Scientist: The target is a DUF3219 domain-containing protein from Bacillales: MATHIYLDNTPIQVVQYKQESVDGLQKVSIDFEVTSEMYHDTAVLLYQGAFHVRVPEDDIAFYGTIVRYSTSLTNLYEQNQTALYSLELKEGDPNEA

The starting minibinder, our first parent sequence, is: SKYPPPPYYGYLTPEELDEIIYEVLSEFDPIEMIAGEDGNVTFRTKRLIVTREIYGRIRIKGREGYPYSPIVLNARTLTKEELREVLEEIENQ

Where do they meet?

Colleague: Every structure and outcome here is computed, and none reflects a measured affinity. Binder P70, V72 and N74 form backbone hydrogen bonds with T71, Y69 and V67 along a target strand. Binder R57 rests against target Y47, and binder E89 forms a salt bridge with target R68.

Scientist: Binder L73, in strand 5, lies against target R68. In which direction does L73→Q push binding?

Colleague: Downward, the predictions say, with no reliable pose. Glutamine may cover arginine's hydrocarbon stem less well than leucine.

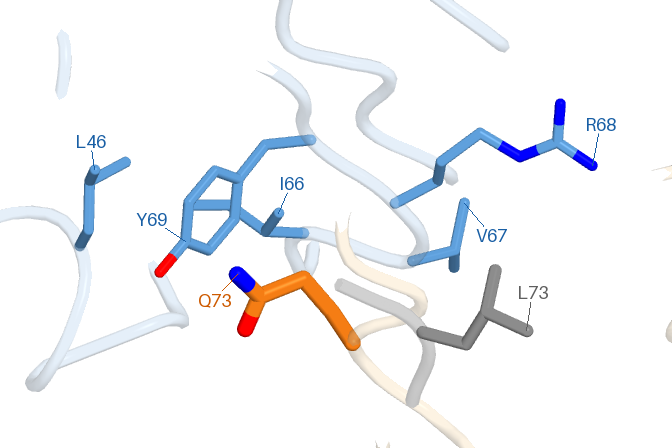
L73→Q overlaid on the parent pose, with the old side chain gray, the new one orange and target residues, including V67, R68 and Y69, blue. These views use one predicted model apiece and draw its polar contacts as dashes; a bond that most other predictions lack is treated as absent in the text.

Scientist: Binder loop residue P6 has no steady contact. Is binding gained or reduced with P6→Y?

Colleague: Predicted binding is reduced, and placement becomes uncertain. Proline's rigidity may help organize this loop.

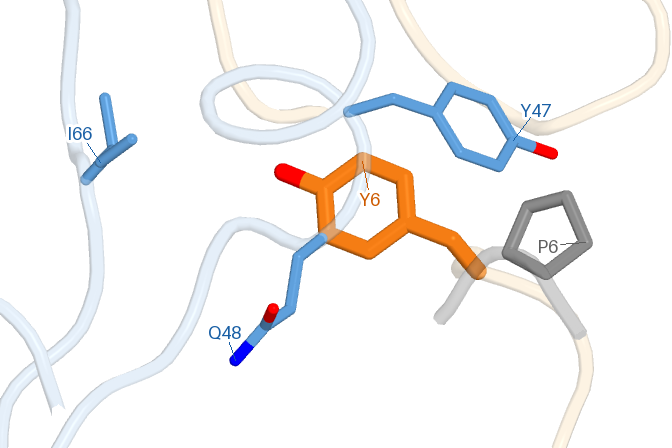
P6→Y with target Y47, Q48 and I66.

Scientist: Binder V72 packs against its backbone partner, target Y69, and binder loop residue R76 against target P94. What happens in the V72→A, R76→V variant?

Colleague: Modelled binding goes down, without a dependable pose. Both side chains shrink and may lose packing, but their effects can't be separated.

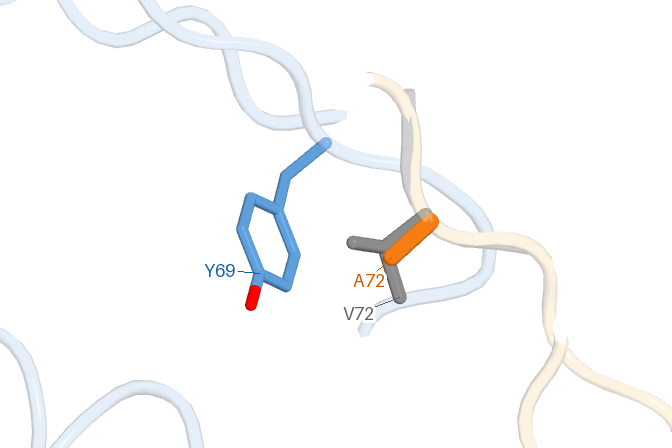
V72→A overlaid on the parent pose, with target Y69.

Scientist: Binder P70, in a loop, bonds to target T71's backbone. Which way does P70→N push binding?

Colleague: Downward in the predictions, with no clear docking. Asparagine could make the same bond, but may hold the backbone less firmly.

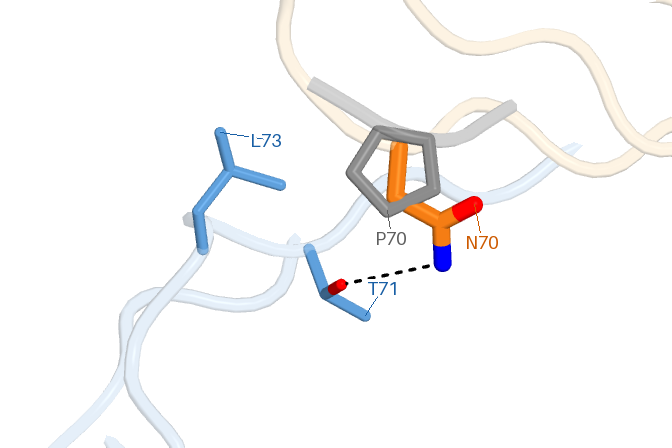
P70→N with target T71 and L73.

Scientist: Binder P6 lacks a steady partner, while R59 in strand 4 grazes target Y69. Is binding gained or reduced with P6→L plus R59→I?

Colleague: Reduced, as computed, and the pose is unreliable. Either mutation could be responsible.

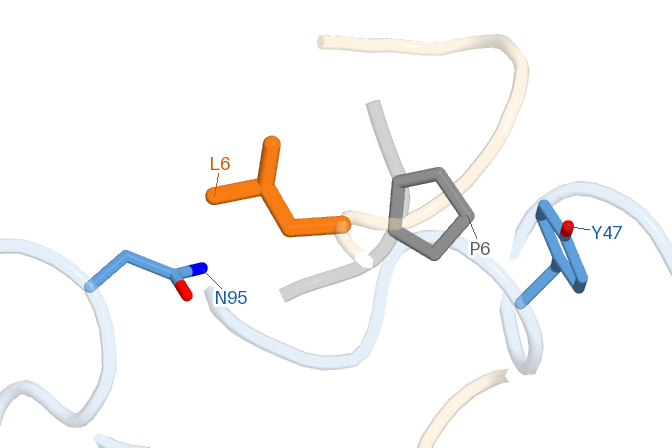
P6→L with target Y47 and N95.

Scientist: What happens if that glancing binder arginine alone changes, in the R59→F variant?

Colleague: Predicted binding stays about level, so the parent sequence stands. F59 finds no lasting contact, while binder R57 gains a hydrogen bond to target Y69. Position 59 seems peripheral.

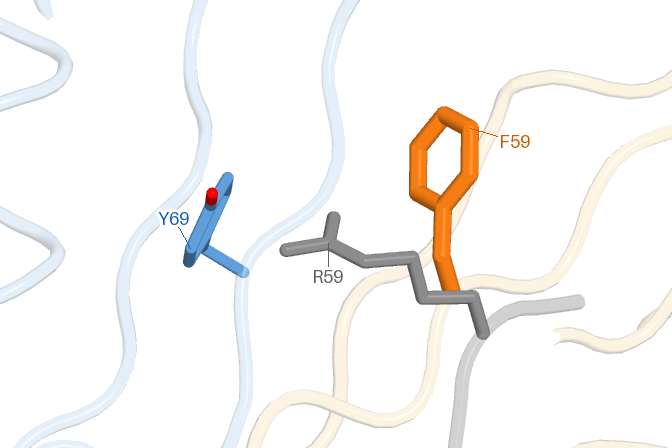
R59→F with target Y69.

Scientist: Back at binder P70, opposite target T71, where does P70→Y push binding?

Colleague: Downward, by prediction, with no trustworthy pose. Both a small polar and a large aromatic replacement fare worse, suggesting that proline's backbone constraint matters.

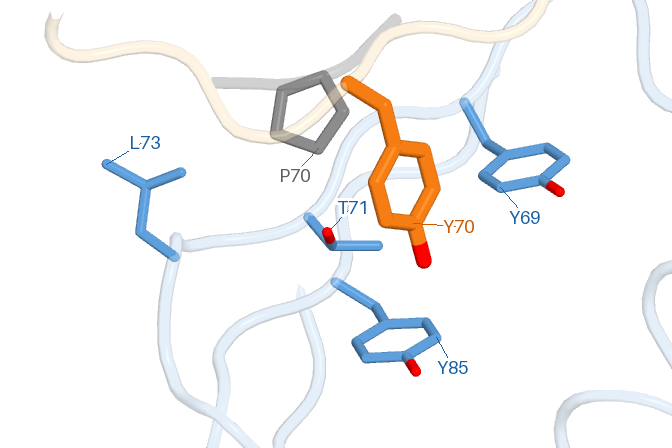
P70→Y overlaid on the parent pose, with target Y69, T71, L73 and Y85.

Scientist: Binder loop residue P7 brushes target Y47 and N95. Is binding gained or reduced with P7→N?

Colleague: We'd expect it to be reduced. Placement is uncertain, perhaps because the loop loosens.

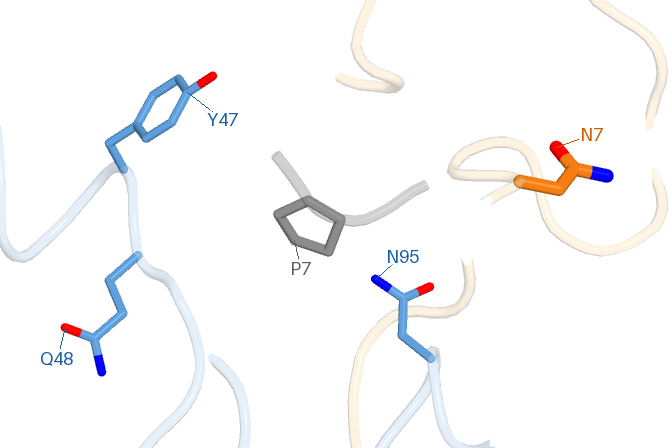
P7→N overlaid on the parent pose, with target Y47, Q48 and N95.

Scientist: What happens in the P6→H variant, at that binder position without a steady partner?

Colleague: Computed binding falls, again without a settled pose. Every variant replacing P6 fares worse, which hints at a structural role.

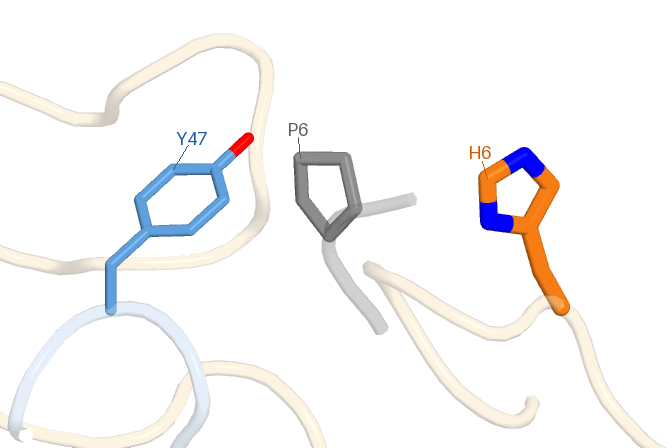
P6→H overlaid on the parent pose, with target Y47.

Scientist: Neither binder T77, in a loop, nor E82, in helix 2, holds a target contact. In which direction do T77→Y and E82→F push binding?

Colleague: Sharply upward in the predictions, and this becomes the parent sequence. Binder Y77 hydrogen-bonds to target T65 and packs against V67, K90 and P94, while binder F82 covers target V67 and R68. The pose shifts, and binder L73 leaves target R68. The rings plausibly bury exposed nonpolar surface, including the lysine and arginine stems, though neither earns the credit alone.

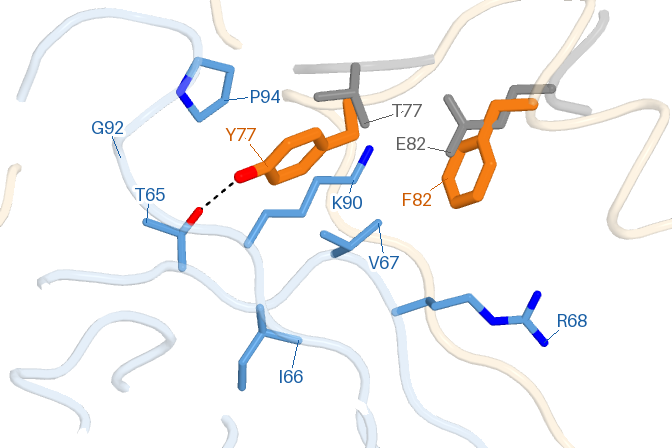
T77→Y and E82→F with target residues including T65, V67, R68, K90 and P94.

Scientist: Binder V86, also in helix 2, just reaches target R68. Is binding gained or reduced with V86→D?

Colleague: Predicted binding is greatly reduced. D86 forms a salt bridge with target R68, and binder I71 and L73 pack there too. But binder Y77 loses target P94, and binder F82 loses target V67. The charge pair apparently can't repay the disturbed aromatic packing.

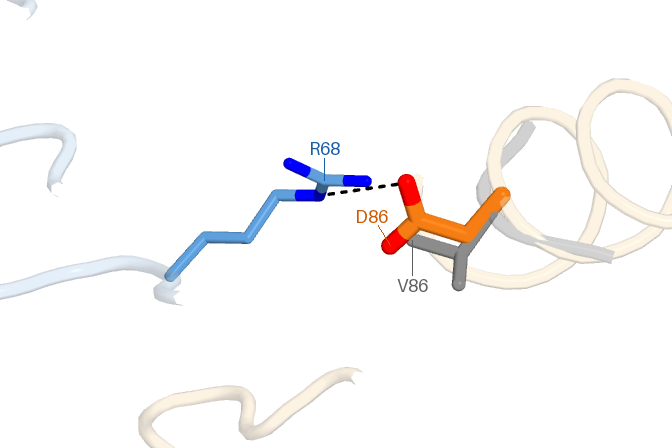
V86→D with target R68.

Scientist: Binder loop residue Y8 makes no lasting contact. What happens in the Y8→E variant?

Colleague: Binding is expected to stay roughly put, so the mutation isn't kept. E8 has no steady partner either. The pose moves and binder R57 loses its packing and hydrogen bond with target Y47, suggesting those are dispensable.

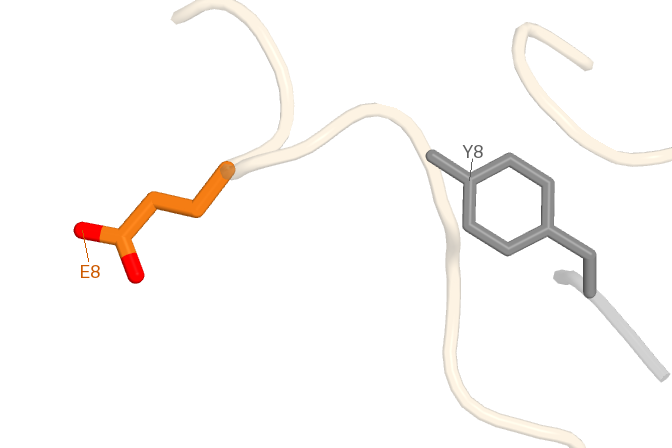
Y8→E, with the earlier binder overlaid on the variant's pose.

Scientist: Binder Y55, in another loop, also lacks a steady contact. Which way does Y55→K push binding?

Colleague: Upward, as modelled, making this the parent sequence. K55 has no stable target contact, but the pose shifts. Binder R57 loses its bond to target Y47's backbone, binder Y77 leaves target P94, and the binder's helix 1 and strand 1 now carry the interface. Contacts at position 55 don't explain the gain.

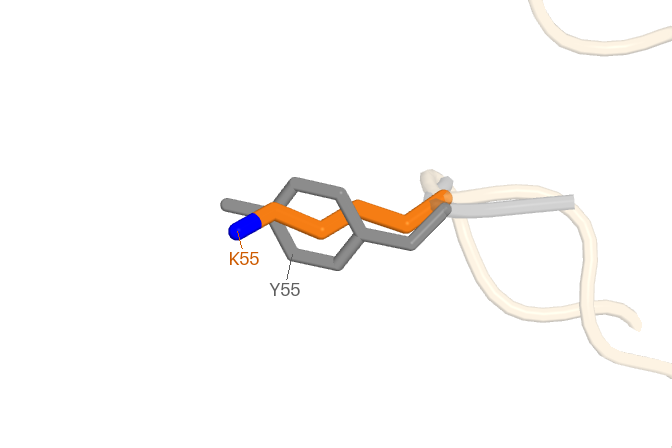
Y55→K, with the earlier binder overlaid on the variant's pose.

Scientist: In that pose, binder E32 in strand 1 leans on target L73. Is binding gained or reduced with E32→I?

Colleague: Reduced, according to the predictions. I32 keeps no steady contact. Though more hydrophobic, branched isoleucine may lack glutamate's reach.

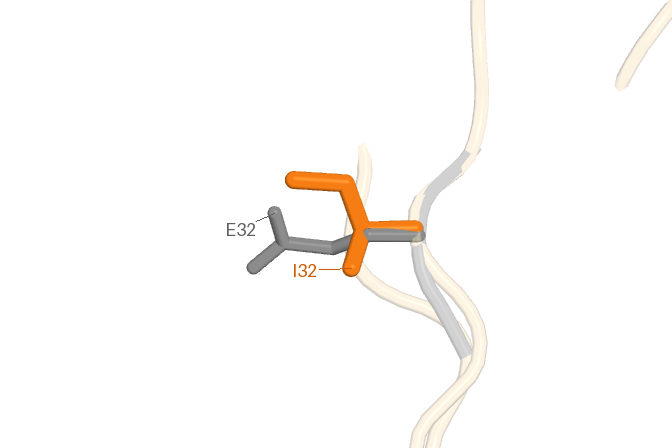
E32→I, with the earlier binder overlaid on the variant's pose.

Scientist: In binder helix 1, E19 skims target Y39, H40 and Y77, and E23 rests on that same Y77. What happens in the E19→R, E23→N variant?

Colleague: Predicted binding drops steeply. In a shifted pose, binder R19 packs against target Y39 and hydrogen-bonds to H40, binder N23 still meets target Y77, and binder E15 gains target A43. These contacts don't account for the drop. Losing two negative charges might matter, but neither mutation is isolated.

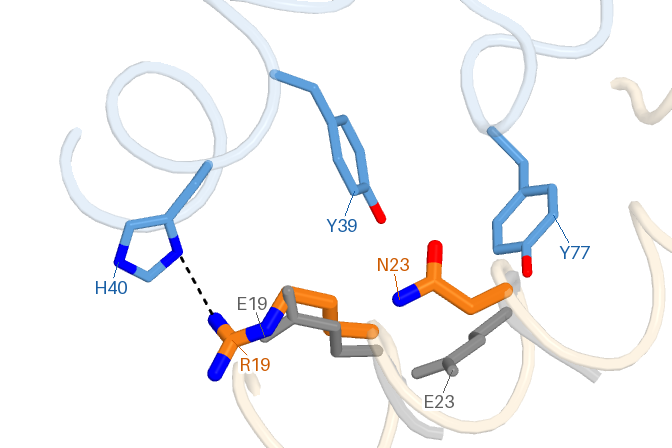
E19→R and E23→N with target Y39, H40 and Y77.

Scientist: On the same helix, binder Y22 packs against target Y39 and Y77 and hydrogen-bonds to the backbone of T74 and L76. Binder S26's backbone bonds to target N75. In which direction do Y22→K and S26→G push binding?

Colleague: Nowhere much in the predictions, so the parent sequence stays. Neither new residue holds a contact, but the pose shifts and binder Y77 settles against target K90. That rearrangement may compensate.

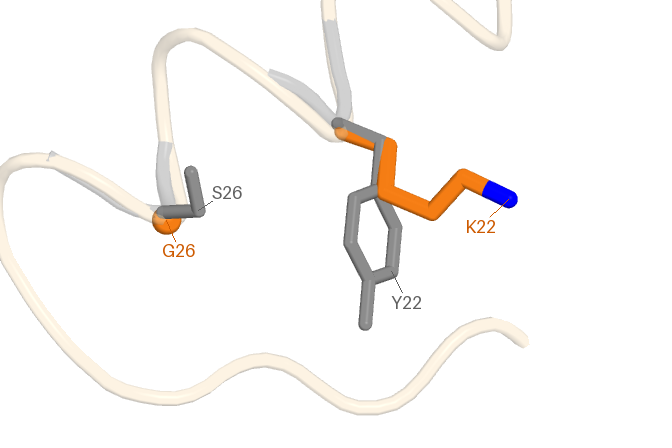
Y22→K and S26→G, with the earlier binder overlaid on the variant's pose.

Scientist: Which variant ranks highest overall?

Colleague: The one carrying Y55→K, T77→Y and E82→F, with a confidently modelled interface and far better predicted binding than the start: SKYPPPPYYGYLTPEELDEIIYEVLSEFDPIEMIAGEDGNVTFRTKRLIVTREIKGRIRIKGREGYPYSPIVLNARYLTKEFLREVLEEIENQ

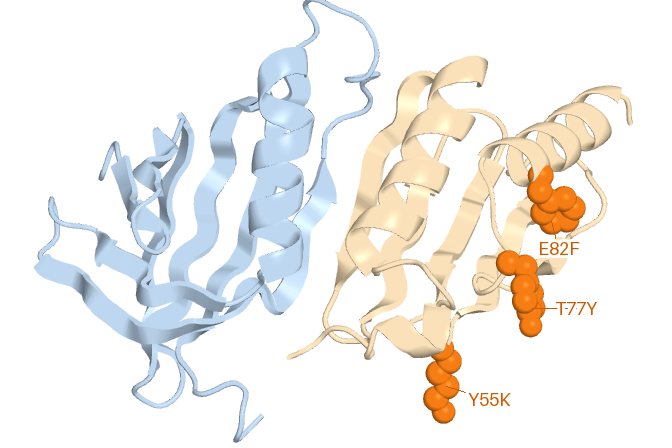
The final complex, with the target pale blue, the binder pale orange and side chains that differ from the start as orange spheres.

Scientist: What does this target want from a binder?

Colleague: The predictions favor backbone pairing along its exposed strand and adjoining loop. Binder I31, M33, A35 and E37 pair with target T74, T71, Y69 and V67, respectively. Nonpolar binder M33 and A35 cover target Y69, binder P30 and E32 meet target L73, and acidic binder E37 forms a salt bridge with target K90.

Alongside, binder P14, E15 and D18 gather around target Y47, with D18 hydrogen-bonding to it. Aromatic binder Y22 lies against target Y39 and Y77, and binder S26 bonds to target N75, although replacing the two together is tolerated.

The predictions also favor binder lysine 55 and the aromatic pair at 77 and 82, though none is among the final pose's main contacts. They favor keeping binder E32, the E19 and E23 pair and, judging from the starting pose, L73 and prolines 6, 7 and 70. They disfavor aspartate at 86, where a new salt bridge comes with lost aromatic packing.